# Antibody Fv variants against an Actinomycetes pyridoxamine 5'-phosphate oxidase N-terminal domain-containing protein

Target sequence: MTAVIPDSAFGARVRGRLARERVIWLTTVGADGTPQPNPVWFLWEGGDSLLIYNRANARRLAHLRRGPQVSLHFDTDGAGGDVVVFKGEARILEGHLLAGGVPGYIGKYRDQIAGWGVEKFEQDYPIAMRVRLISLRGF

Starting Fv, numbered sequentially along each chain: VH: EVQLVESGAEVKKPGSSVKVSCKASGYTFTSYDMHWVRQAPGQGLEWMGGILLNVKFTYYAQKFQGRVTITADESTSTAYMELSSLRSEDTAVYYCARVDYKEYEYMDVWGQGTTVTVSS VL: QSALTQPASVSGSLGQSVTISCTGTSSDVLAYGFVSWYQQHPGKAPNLMIYETYRASGVSNRFSGSKSGNTASLTISGLQAEDEADYYCSSSEYGVNVVFGGGTKLTVL

A model of the two together, with the target as the first chain:
Amino acid sequence: MTAVIPDSAFGARVRGRLARERVIWLTTVGADGTPQPNPVWFLWEGGDSLLIYNRANARRLAHLRRGPQVSLHFDTDGAGGDVVVFKGEARILEGHLLAGGVPGYIGKYRDQIAGWGVEKFEQDYPIAMRVRLISLRGF
Amino acid sequence: EVQLVESGAEVKKPGSSVKVSCKASGYTFTSYDMHWVRQAPGQGLEWMGGILLNVKFTYYAQKFQGRVTITADESTSTAYMELSSLRSEDTAVYYCARVDYKEYEYMDVWGQGTTVTVSS
Amino acid sequence: QSALTQPASVSGSLGQSVTISCTGTSSDVLAYGFVSWYQQHPGKAPNLMIYETYRASGVSNRFSGSKSGNTASLTISGLQAEDEADYYCSSSEYGVNVVFGGGTKLTVL
Repeated sequence: MTAVIPDSAFGARVRGRLARERVIWLTTVGADGTPQPNPVWFLWEGGDSLLIYNRANARRLAHLRRGPQVSLHFDTDGAGGDVVVFKGEARILEGHLLAGGVPGYIGKYRDQIAGWGVEKFEQDYPIAMRVRLISLRGF
Repeated sequence: EVQLVESGAEVKKPGSSVKVSCKASGYTFTSYDMHWVRQAPGQGLEWMGGILLNVKFTYYAQKFQGRVTITADESTSTAYMELSSLRSEDTAVYYCARVDYKEYEYMDVWGQGTTVTVSS
Repeated sequence: QSALTQPASVSGSLGQSVTISCTGTSSDVLAYGFVSWYQQHPGKAPNLMIYETYRASGVSNRFSGSKSGNTASLTISGLQAEDEADYYCSSSEYGVNVVFGGGTKLTVL
């Protein structure tokens, strides 16, 4: 059993969304306690691991200095159904490969990156973050 | 009509290299990936690698790392696969295949295949 | 060895149905990847039949695909002599981890 995603019809839908969805909402908590959601690109690394690349000046990086706890969720079906919400723990990866060194990430976002090019994307989003998924809720 | 036309059959000696071309027509060349798949006589299909044309990113199957080079020329809509240090085991038919990656990933158009025979 | 396992052969009589399975050797191989099925007649290039659960353009509705967990299946109903061929499943993960099953020879009796 993956730590978080059940062997169920719901779990199968969640795995499908993790594999195919381009965007997930990542919520971090600011210094004043305010939750701050942002849409992010991610690569599901299998099991309970997501890989996210960030701008060096992204405010969410400073939020994580206070603690690693995050929430993540996908958009619903537009009517409040197909709800997928994760609790997770995020950490910044020191010395991790830039996006060009992660073929799965480049493959997933090739159309979005094509206008920039891989090198410029690496320059703009150099900070790797890994989120470990802790729990899942939804329907 | 979408077409992939590969270069002609090759007979090579062990230790040499072969470069197979794959000329694409009938579509926007850089909007699809191009992969290379080979098949030894009586054997199954074996993926060798591919090129993501819109970002010019190339990847190879681990088995072929260091021996295969995949390139493309956008001005002629032609992809190339070069395999070096040939051995008798490399005798196979070599296919190029276009990959549609927009929603799912699949090889929707194949070249006719190039027979490469490695013998002394 | 392939990360995708197919039976080496299956057979069926004219008009019958057969199902060819494709199972990942690790528990999430097909959950990560995009599955596709190819038909190959002797001496010819492979031809796309199914991607995920959809038929490729021009493919008879006698062919259908399904995917559940770590197993994908290709079903051919109303078998005809022309269906005698080799069939390969494939899994692709954003164009990086492409793998083919070992192939299944379908014999029509």

All structures, and all gains, losses or ties in binding, were computed rather than measured.

## Round 1: heavy-chain Leu52 to Val, light-chain Tyr94 to Phe

Heavy-chain Leu52 in CDR-H2 touched target Arg110. Light-chain Tyr94 in CDR-L3 lay against target Leu43, Gly107 and Lys108, hydrogen-bonding to the Ala19 backbone and, through its own backbone, to Arg110. With Val and Phe substituted, the variant ranked far worse than its parent, the starting design. No reliable complex was predicted, so contacts could not explain the drop.

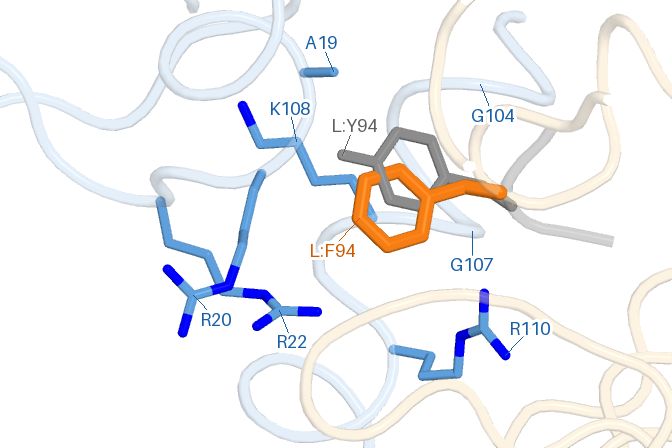
Light-chain Tyr94 to Phe near target Ala19, Gly107 and Arg110, with the old side chain gray, the new one orange and target residues blue. Only one of the repeated predictions is pictured each time, with dashes for its possible hydrogen bonds; only those that persist from model to model count as bonds in the text.

## Round 2: heavy-chain Leu52 to Pro, light-chain Tyr94 to Phe

The same light-chain edit was paired with Pro in place of heavy-chain Leu52, beside target Arg110. This also ranked far worse and gave no trustworthy structure. Lost side-chain reach at heavy-chain 52 may have mattered, but neither round separated that from the light-chain edit.

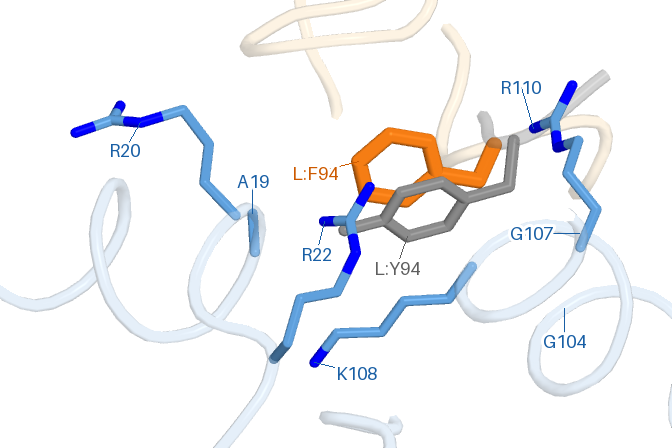
Light-chain Tyr94 to Phe near target Ala19, Lys108 and Arg110.

## Round 3: heavy-chain Val55 to Ile

Ile added one carbon to heavy-chain Val55, a CDR-H2 residue resting against target Arg110, Ile113 and Ala114. The edit ranked worse. Ile55 lost target Ile113, while heavy-chain Asn54 and Phe57 lost target Ala114 and Pro103, respectively. The extra bulk may have shifted the loop in this parent.

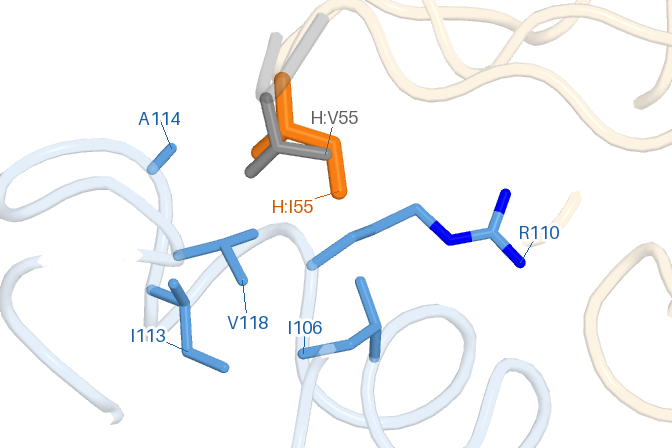
Heavy-chain Val55 to Ile near target Arg110, Ile113 and Ala114.

## Round 4: heavy-chain Asp33 to Tyr

Heavy-chain Asp33 in CDR-H1 formed a salt bridge with target Arg110. Tyr there ranked far worse, and the Fv could not be placed with confidence. A bulky neutral ring probably could not replace the charge pairing.

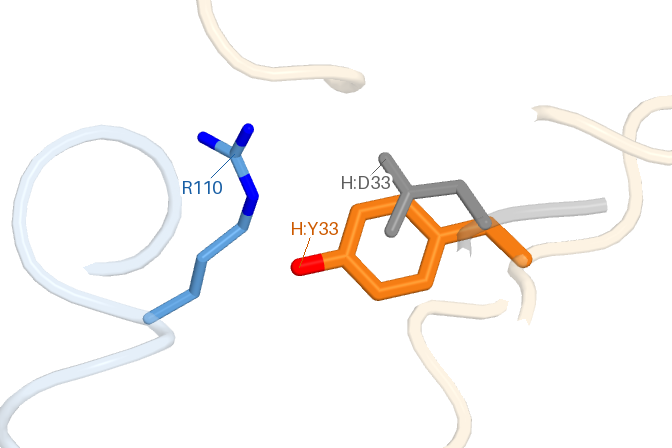
Heavy-chain Asp33 to Tyr beside target Arg110.

## Round 5: heavy-chain Leu52 to Phe and Asn54 to Ile

Both old CDR-H2 residues touched target Arg110, and heavy-chain Asn54 also met target Ala114 and hydrogen-bonded to Asp111. The Phe and Ile pair ranked better and became the parent.

Phe52 spanned target Ile106, Gly107 and Arg110, while Ile54 kept the packing without the hydrogen bond. Glycine leaves room on a helix surface that plausibly suited a flat ring, although neither edit was tested alone.

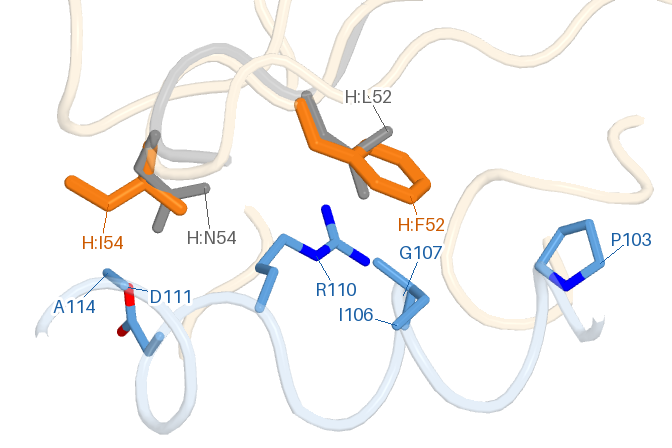
Heavy-chain Leu52 to Phe and Asn54 to Ile near target Ile106, Gly107, Arg110 and Ala114.

## Round 6: light-chain Tyr94 to Phe

This edit removed the hydroxyl of light-chain Tyr94, which bonded to the target Ala19 backbone and lay against Leu43, Gly107 and Lys108. It ranked about the same and was not kept.

Phe held the packing and traded that bond for one from its backbone to target Arg110, while heavy-chain Tyr104 lost target Arg20. The hydroxyl seemed dispensable, pointing to heavy-chain 52 as the likelier problem in rounds 1 and 2.

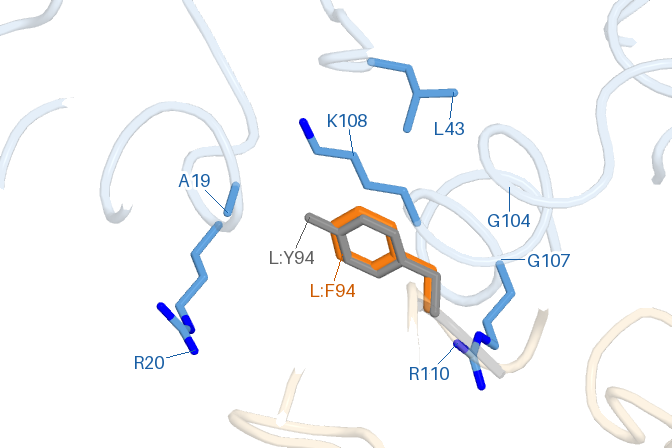
Light-chain Tyr94 to Phe near target Ala19, Leu43 and Lys108.

## Round 7: light-chain Phe34 to Tyr

Light-chain Phe34 in CDR-L1 leaned on target Arg20. Adding a hydroxyl ranked better, and Tyr34 was carried forward.

Its own contact was unchanged. Elsewhere, light-chain Asp28 gained a salt bridge to target Arg15, light-chain Gly33 a backbone hydrogen bond to Arg20, and light-chain Tyr94 a contact with Gly104, while heavy-chain Tyr104 left Arg20. The benefit may have come indirectly, through loop positioning.

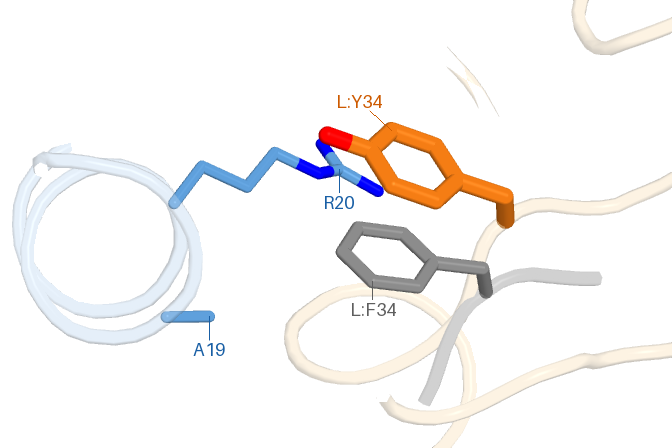
Light-chain Phe34 to Tyr beside target Ala19 and Arg20.

## Round 8: heavy-chain Asp33 to Ile and Ile54 to Tyr

Heavy-chain Asp33 paired with target Arg110, and heavy-chain Ile54 covered Arg110 and Ala114. Replacing them with Ile and Tyr ranked far worse.

Ile33 only grazed Arg110, while Tyr54 hydrogen-bonded to it but left Ala114. The light chain gained contacts with target Trp44, yet its Gly33 and Glu52 lost their bonds to target Arg20. As in round 4, removing the acid was a likely cost.

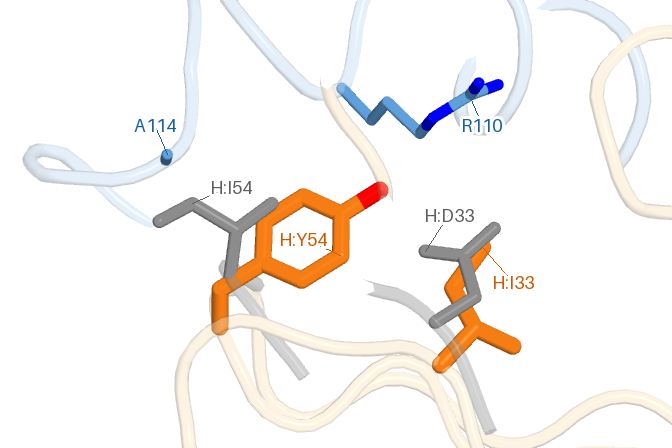
Heavy-chain Asp33 to Ile and Ile54 to Tyr near target Arg110 and Ala114.

## Round 9: heavy-chain Val55 to His, light-chain Gly33 to Gln

Heavy-chain Val55 touched target Arg110, Ile113 and Ala114, and the backbone of light-chain Gly33 in CDR-L1 bonded to target Arg20. His and Gln together ranked far worse.

His55 kept those contacts and added a hydrogen bond to the Arg110 backbone. Gln33 hardly reached Arg20, however, and light-chain Glu52 lost its salt bridge there. Disruption around Arg20 may have outweighed packing gained elsewhere.

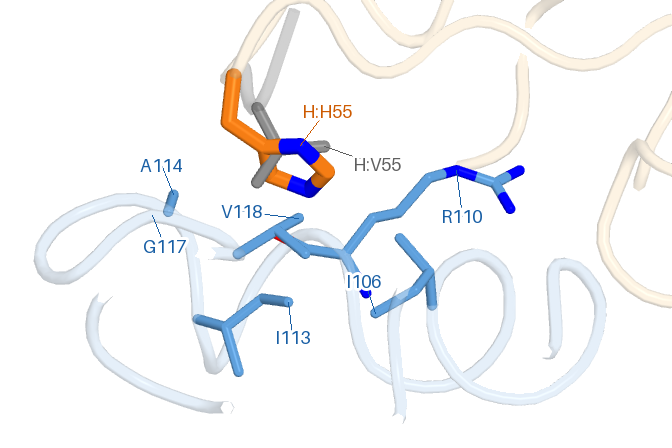
Heavy-chain Val55 to His near target Arg110, Ile113 and Ala114.

## Round 10: light-chain Leu30 to Glu and Glu93 to Ile

Light-chain Leu30 in CDR-L1 only brushed target Arg20, and light-chain Glu93 in CDR-L3 had no lasting target contact. The double edit ranked better and became the parent.

Glu30 found no steady partner, but Ile93 settled against target Ala19. Light-chain Asp28 exchanged its salt bridge to target Arg15 for contact with Gly46 and a hydrogen bond to the Gly47 backbone. Covering alanine's methyl group with a nonpolar side chain plausibly helped, though the edits were not separated.

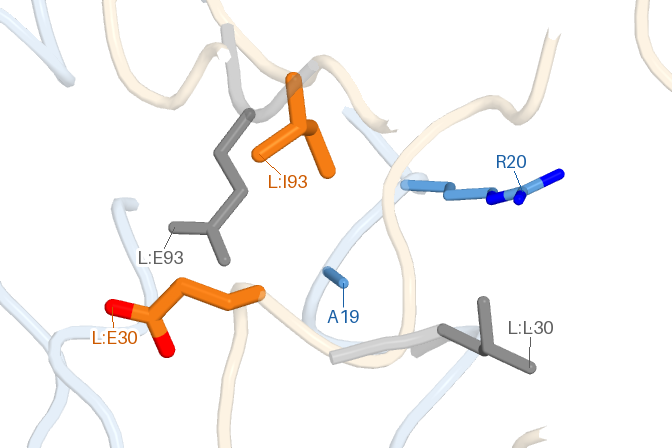
Light-chain Leu30 to Glu and Glu93 to Ile with target Ala19 and Arg20.

## Round 11: heavy-chain Tyr101 to Arg, light-chain Tyr34 to Leu

Heavy-chain Tyr101 in CDR-H3 lay over target Arg110 and Asp111, hydrogen-bonding to the latter, while light-chain Tyr34 met target Arg20. The Arg and Leu variant ranked far worse.

Arg101 formed a salt bridge with Asp111 but brought positive charge close to Arg110. Leu34 lost Arg20, and nearby light-chain contacts with target Trp44, Gly46 and Gly47 disappeared. Repulsion, lost aromatic packing or both could have been responsible.

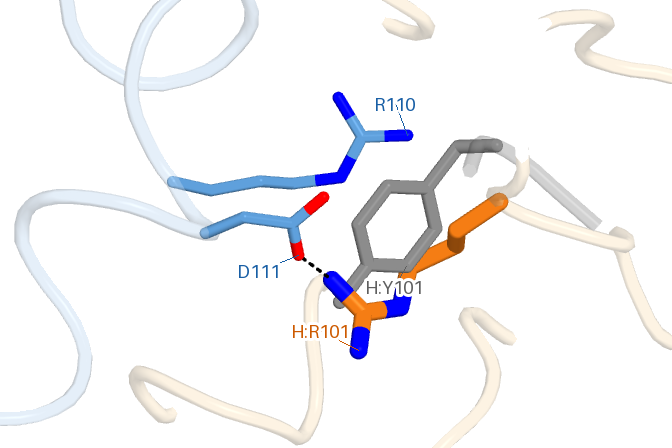
Heavy-chain Tyr101 to Arg beside target Arg110 and Asp111.

## Round 12: light-chain Tyr32 to Arg and Glu52 to Arg

Light-chain Tyr32 in CDR-L1 contacted target Arg15, Gly16, Ala19 and Trp44, and its backbone bonded to Arg20. Light-chain Glu52 in CDR-L2 formed a salt bridge with that same Arg20. Arginine at both positions ranked worse.

Arg32 merely skimmed Arg20 and Arg52 held no stable contact. Neighbouring contacts with target Trp44, Gly46 and Gly47 also went, although heavy-chain Glu105 picked up Arg20. Positive side chains probably suited this arginine-bearing helix poorly.

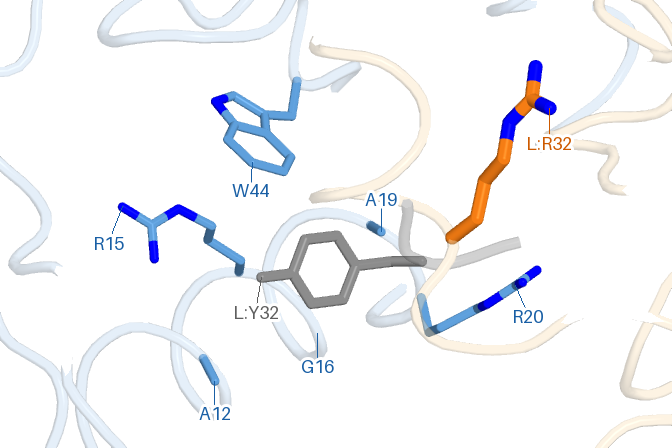
Light-chain Tyr32 to Arg near target Arg15, Arg20 and Trp44.

## Round 13: heavy-chain Val55 to Ile, light-chain Ala31 to Gly

Heavy-chain Val55 now reached target Val118 as well as Arg110, Ile113 and Ala114, whereas light-chain Ala31 in CDR-L1 had no persistent contact. The variant ranked roughly level with the parent, which was retained.

Ile55 lost Ile113 and Val118, and Gly31 gained nothing. The contacts did not explain why Ile was tolerated better than in round 3.

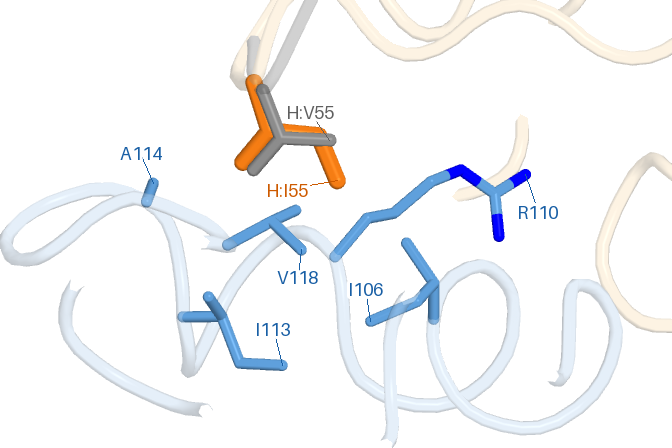
Heavy-chain Val55 to Ile near target Ile113, Ala114 and Val118.

## Round 14: heavy-chain Phe52 to Asp

Asp replaced the heavy-chain Phe52 ring that covered target Ile106, Gly107 and Arg110. The result ranked far worse.

Asp52 made a salt bridge with Arg110 but gave up the ring's packing. Heavy-chain Ile54 also lost target Arg110 and Ala114, and heavy-chain Val55 lost Ile113. Nonpolar bulk here apparently seated CDR-H2, and neither the charge pair nor new light-chain backbone bonds compensated.

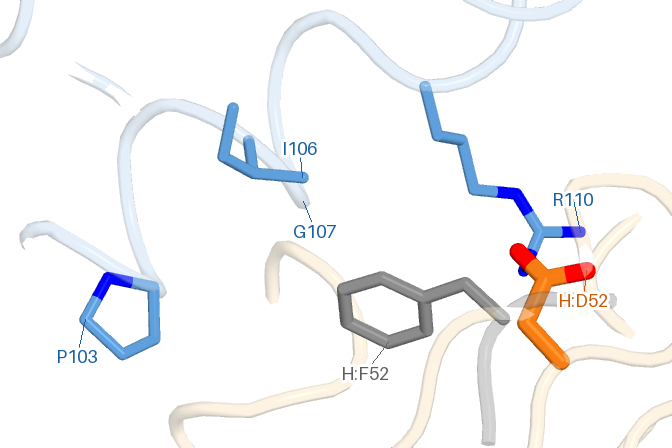
Heavy-chain Phe52 to Asp near target Ile106, Gly107 and Arg110.

## Round 15: heavy-chain Phe57 to Trp and Tyr59 to Met

In CDR-H2, heavy-chain Phe57 touched target Gly100, Pro103 and Ile106, and heavy-chain Tyr59 also met Pro103. Trp and Met left the ranking about unchanged and were not adopted.

Trp57 contacted target Ile106 and Val118, while Met59 had no regular partner. The larger ring may have offset the packing lost around Pro103.

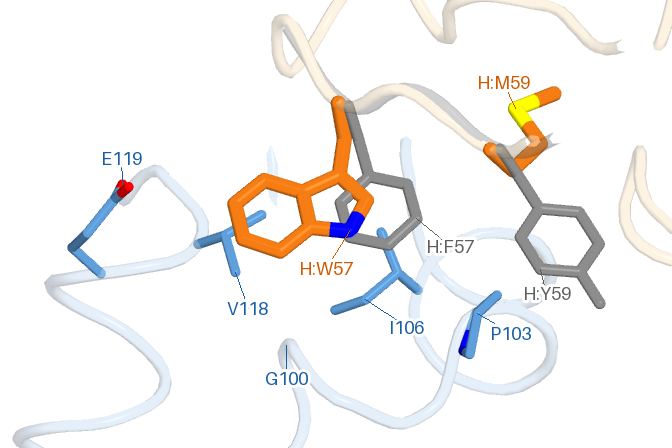
Heavy-chain Phe57 to Trp and Tyr59 to Met near target Pro103, Ile106 and Val118.

## Round 16: heavy-chain Glu105 to Asp, light-chain Tyr34 to Phe

Heavy-chain Glu105 in CDR-H3 formed a salt bridge with target Arg110, and light-chain Tyr34 rested on target Arg20. Shortening the acid and removing the hydroxyl ranked about the same, so the parent stood.

Both interactions survived, probably because charge and ring were conserved. The contacts left unexplained why undoing round 7 cost nothing evident in this combination.

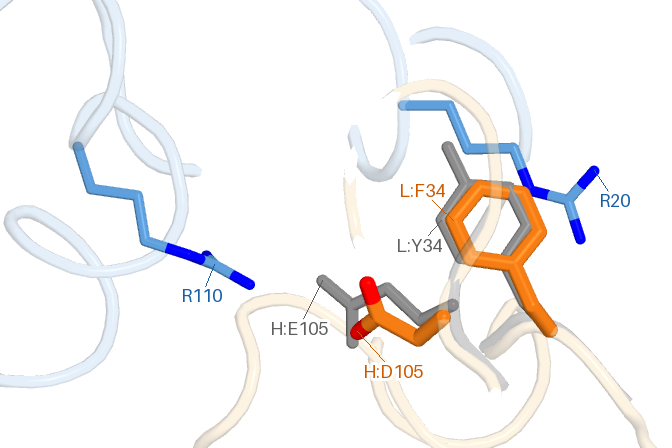
Heavy-chain Glu105 to Asp and light-chain Tyr34 to Phe with target Arg110 and Arg20.

## Round 17: heavy-chain Tyr59 to Arg and Tyr101 to Thr

Heavy-chain Tyr59 touched target Pro103, while heavy-chain Tyr101 covered target Arg110 and hydrogen-bonded to Asp111. With Arg and Thr in their places, the design ranked far worse.

Arg59 still met Pro103, and Thr101 kept Arg110 but lost Asp111 entirely. Together with round 11, this suggested that the Tyr101 ring and its reach mattered, though that residue was never edited alone.

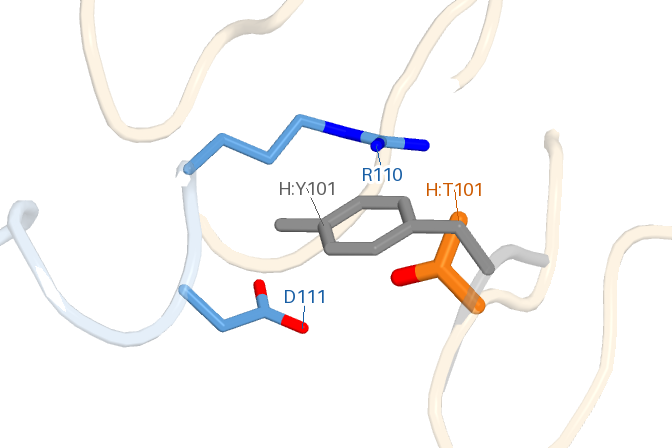
Heavy-chain Tyr101 to Thr beside target Arg110 and Asp111.

## The final design and what the predictions favored

The best design was the round 10 variant, which ranked far better than the start and had a confidently predicted interface. It carried heavy-chain Leu52 to Phe and Asn54 to Ile, with light-chain Leu30 to Glu, Phe34 to Tyr and Glu93 to Ile.

Final sequence: VH: EVQLVESGAEVKKPGSSVKVSCKASGYTFTSYDMHWVRQAPGQGLEWMGGIFLIVKFTYYAQKFQGRVTITADESTSTAYMELSSLRSEDTAVYYCARVDYKEYEYMDVWGQGTTVTVSS VL: QSALTQPASVSGSLGQSVTISCTGTSSDVEAYGYVSWYQQHPGKAPNLMIYETYRASGVSNRFSGSKSGNTASLTISGLQAEDEADYYCSSSIYGVNVVFGGGTKLTVL

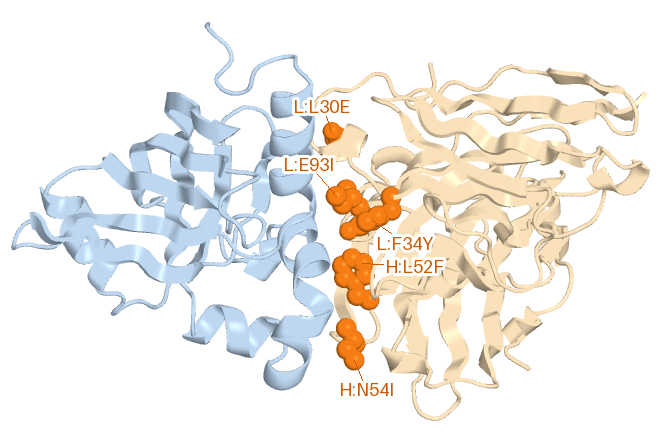
The whole final complex, with the target pale blue, the binder pale orange and side chains that differ from the start as orange spheres.

On the heavy chain, the predictions favored surrounding target Arg110 with both acids and nonpolar surface. That meant Asp at 33, Glu or Asp at 105, and Tyr at 101 reaching target Asp111. Along the same target helix, they favored heavy-chain Phe52 paired with Ile54, a compact Val55 and an aromatic residue at 57.

On the light chain, they favored Tyr32, Gly33, an aromatic residue at 34 and Glu52 around target Arg20. Nonpolar light-chain Ile93, introduced alongside Glu30, covered target Ala19, and either Tyr or Phe served at light-chain 94.

The changes to avoid, several seen only in pairs, were removing heavy-chain Asp33, shrinking heavy-chain 52, replacing heavy-chain Tyr101, disturbing the bonds to target Arg20, and adding positive charge near target Arg20 or Arg110. A new salt bridge did not improve predicted binding when it came at the expense of aromatic packing.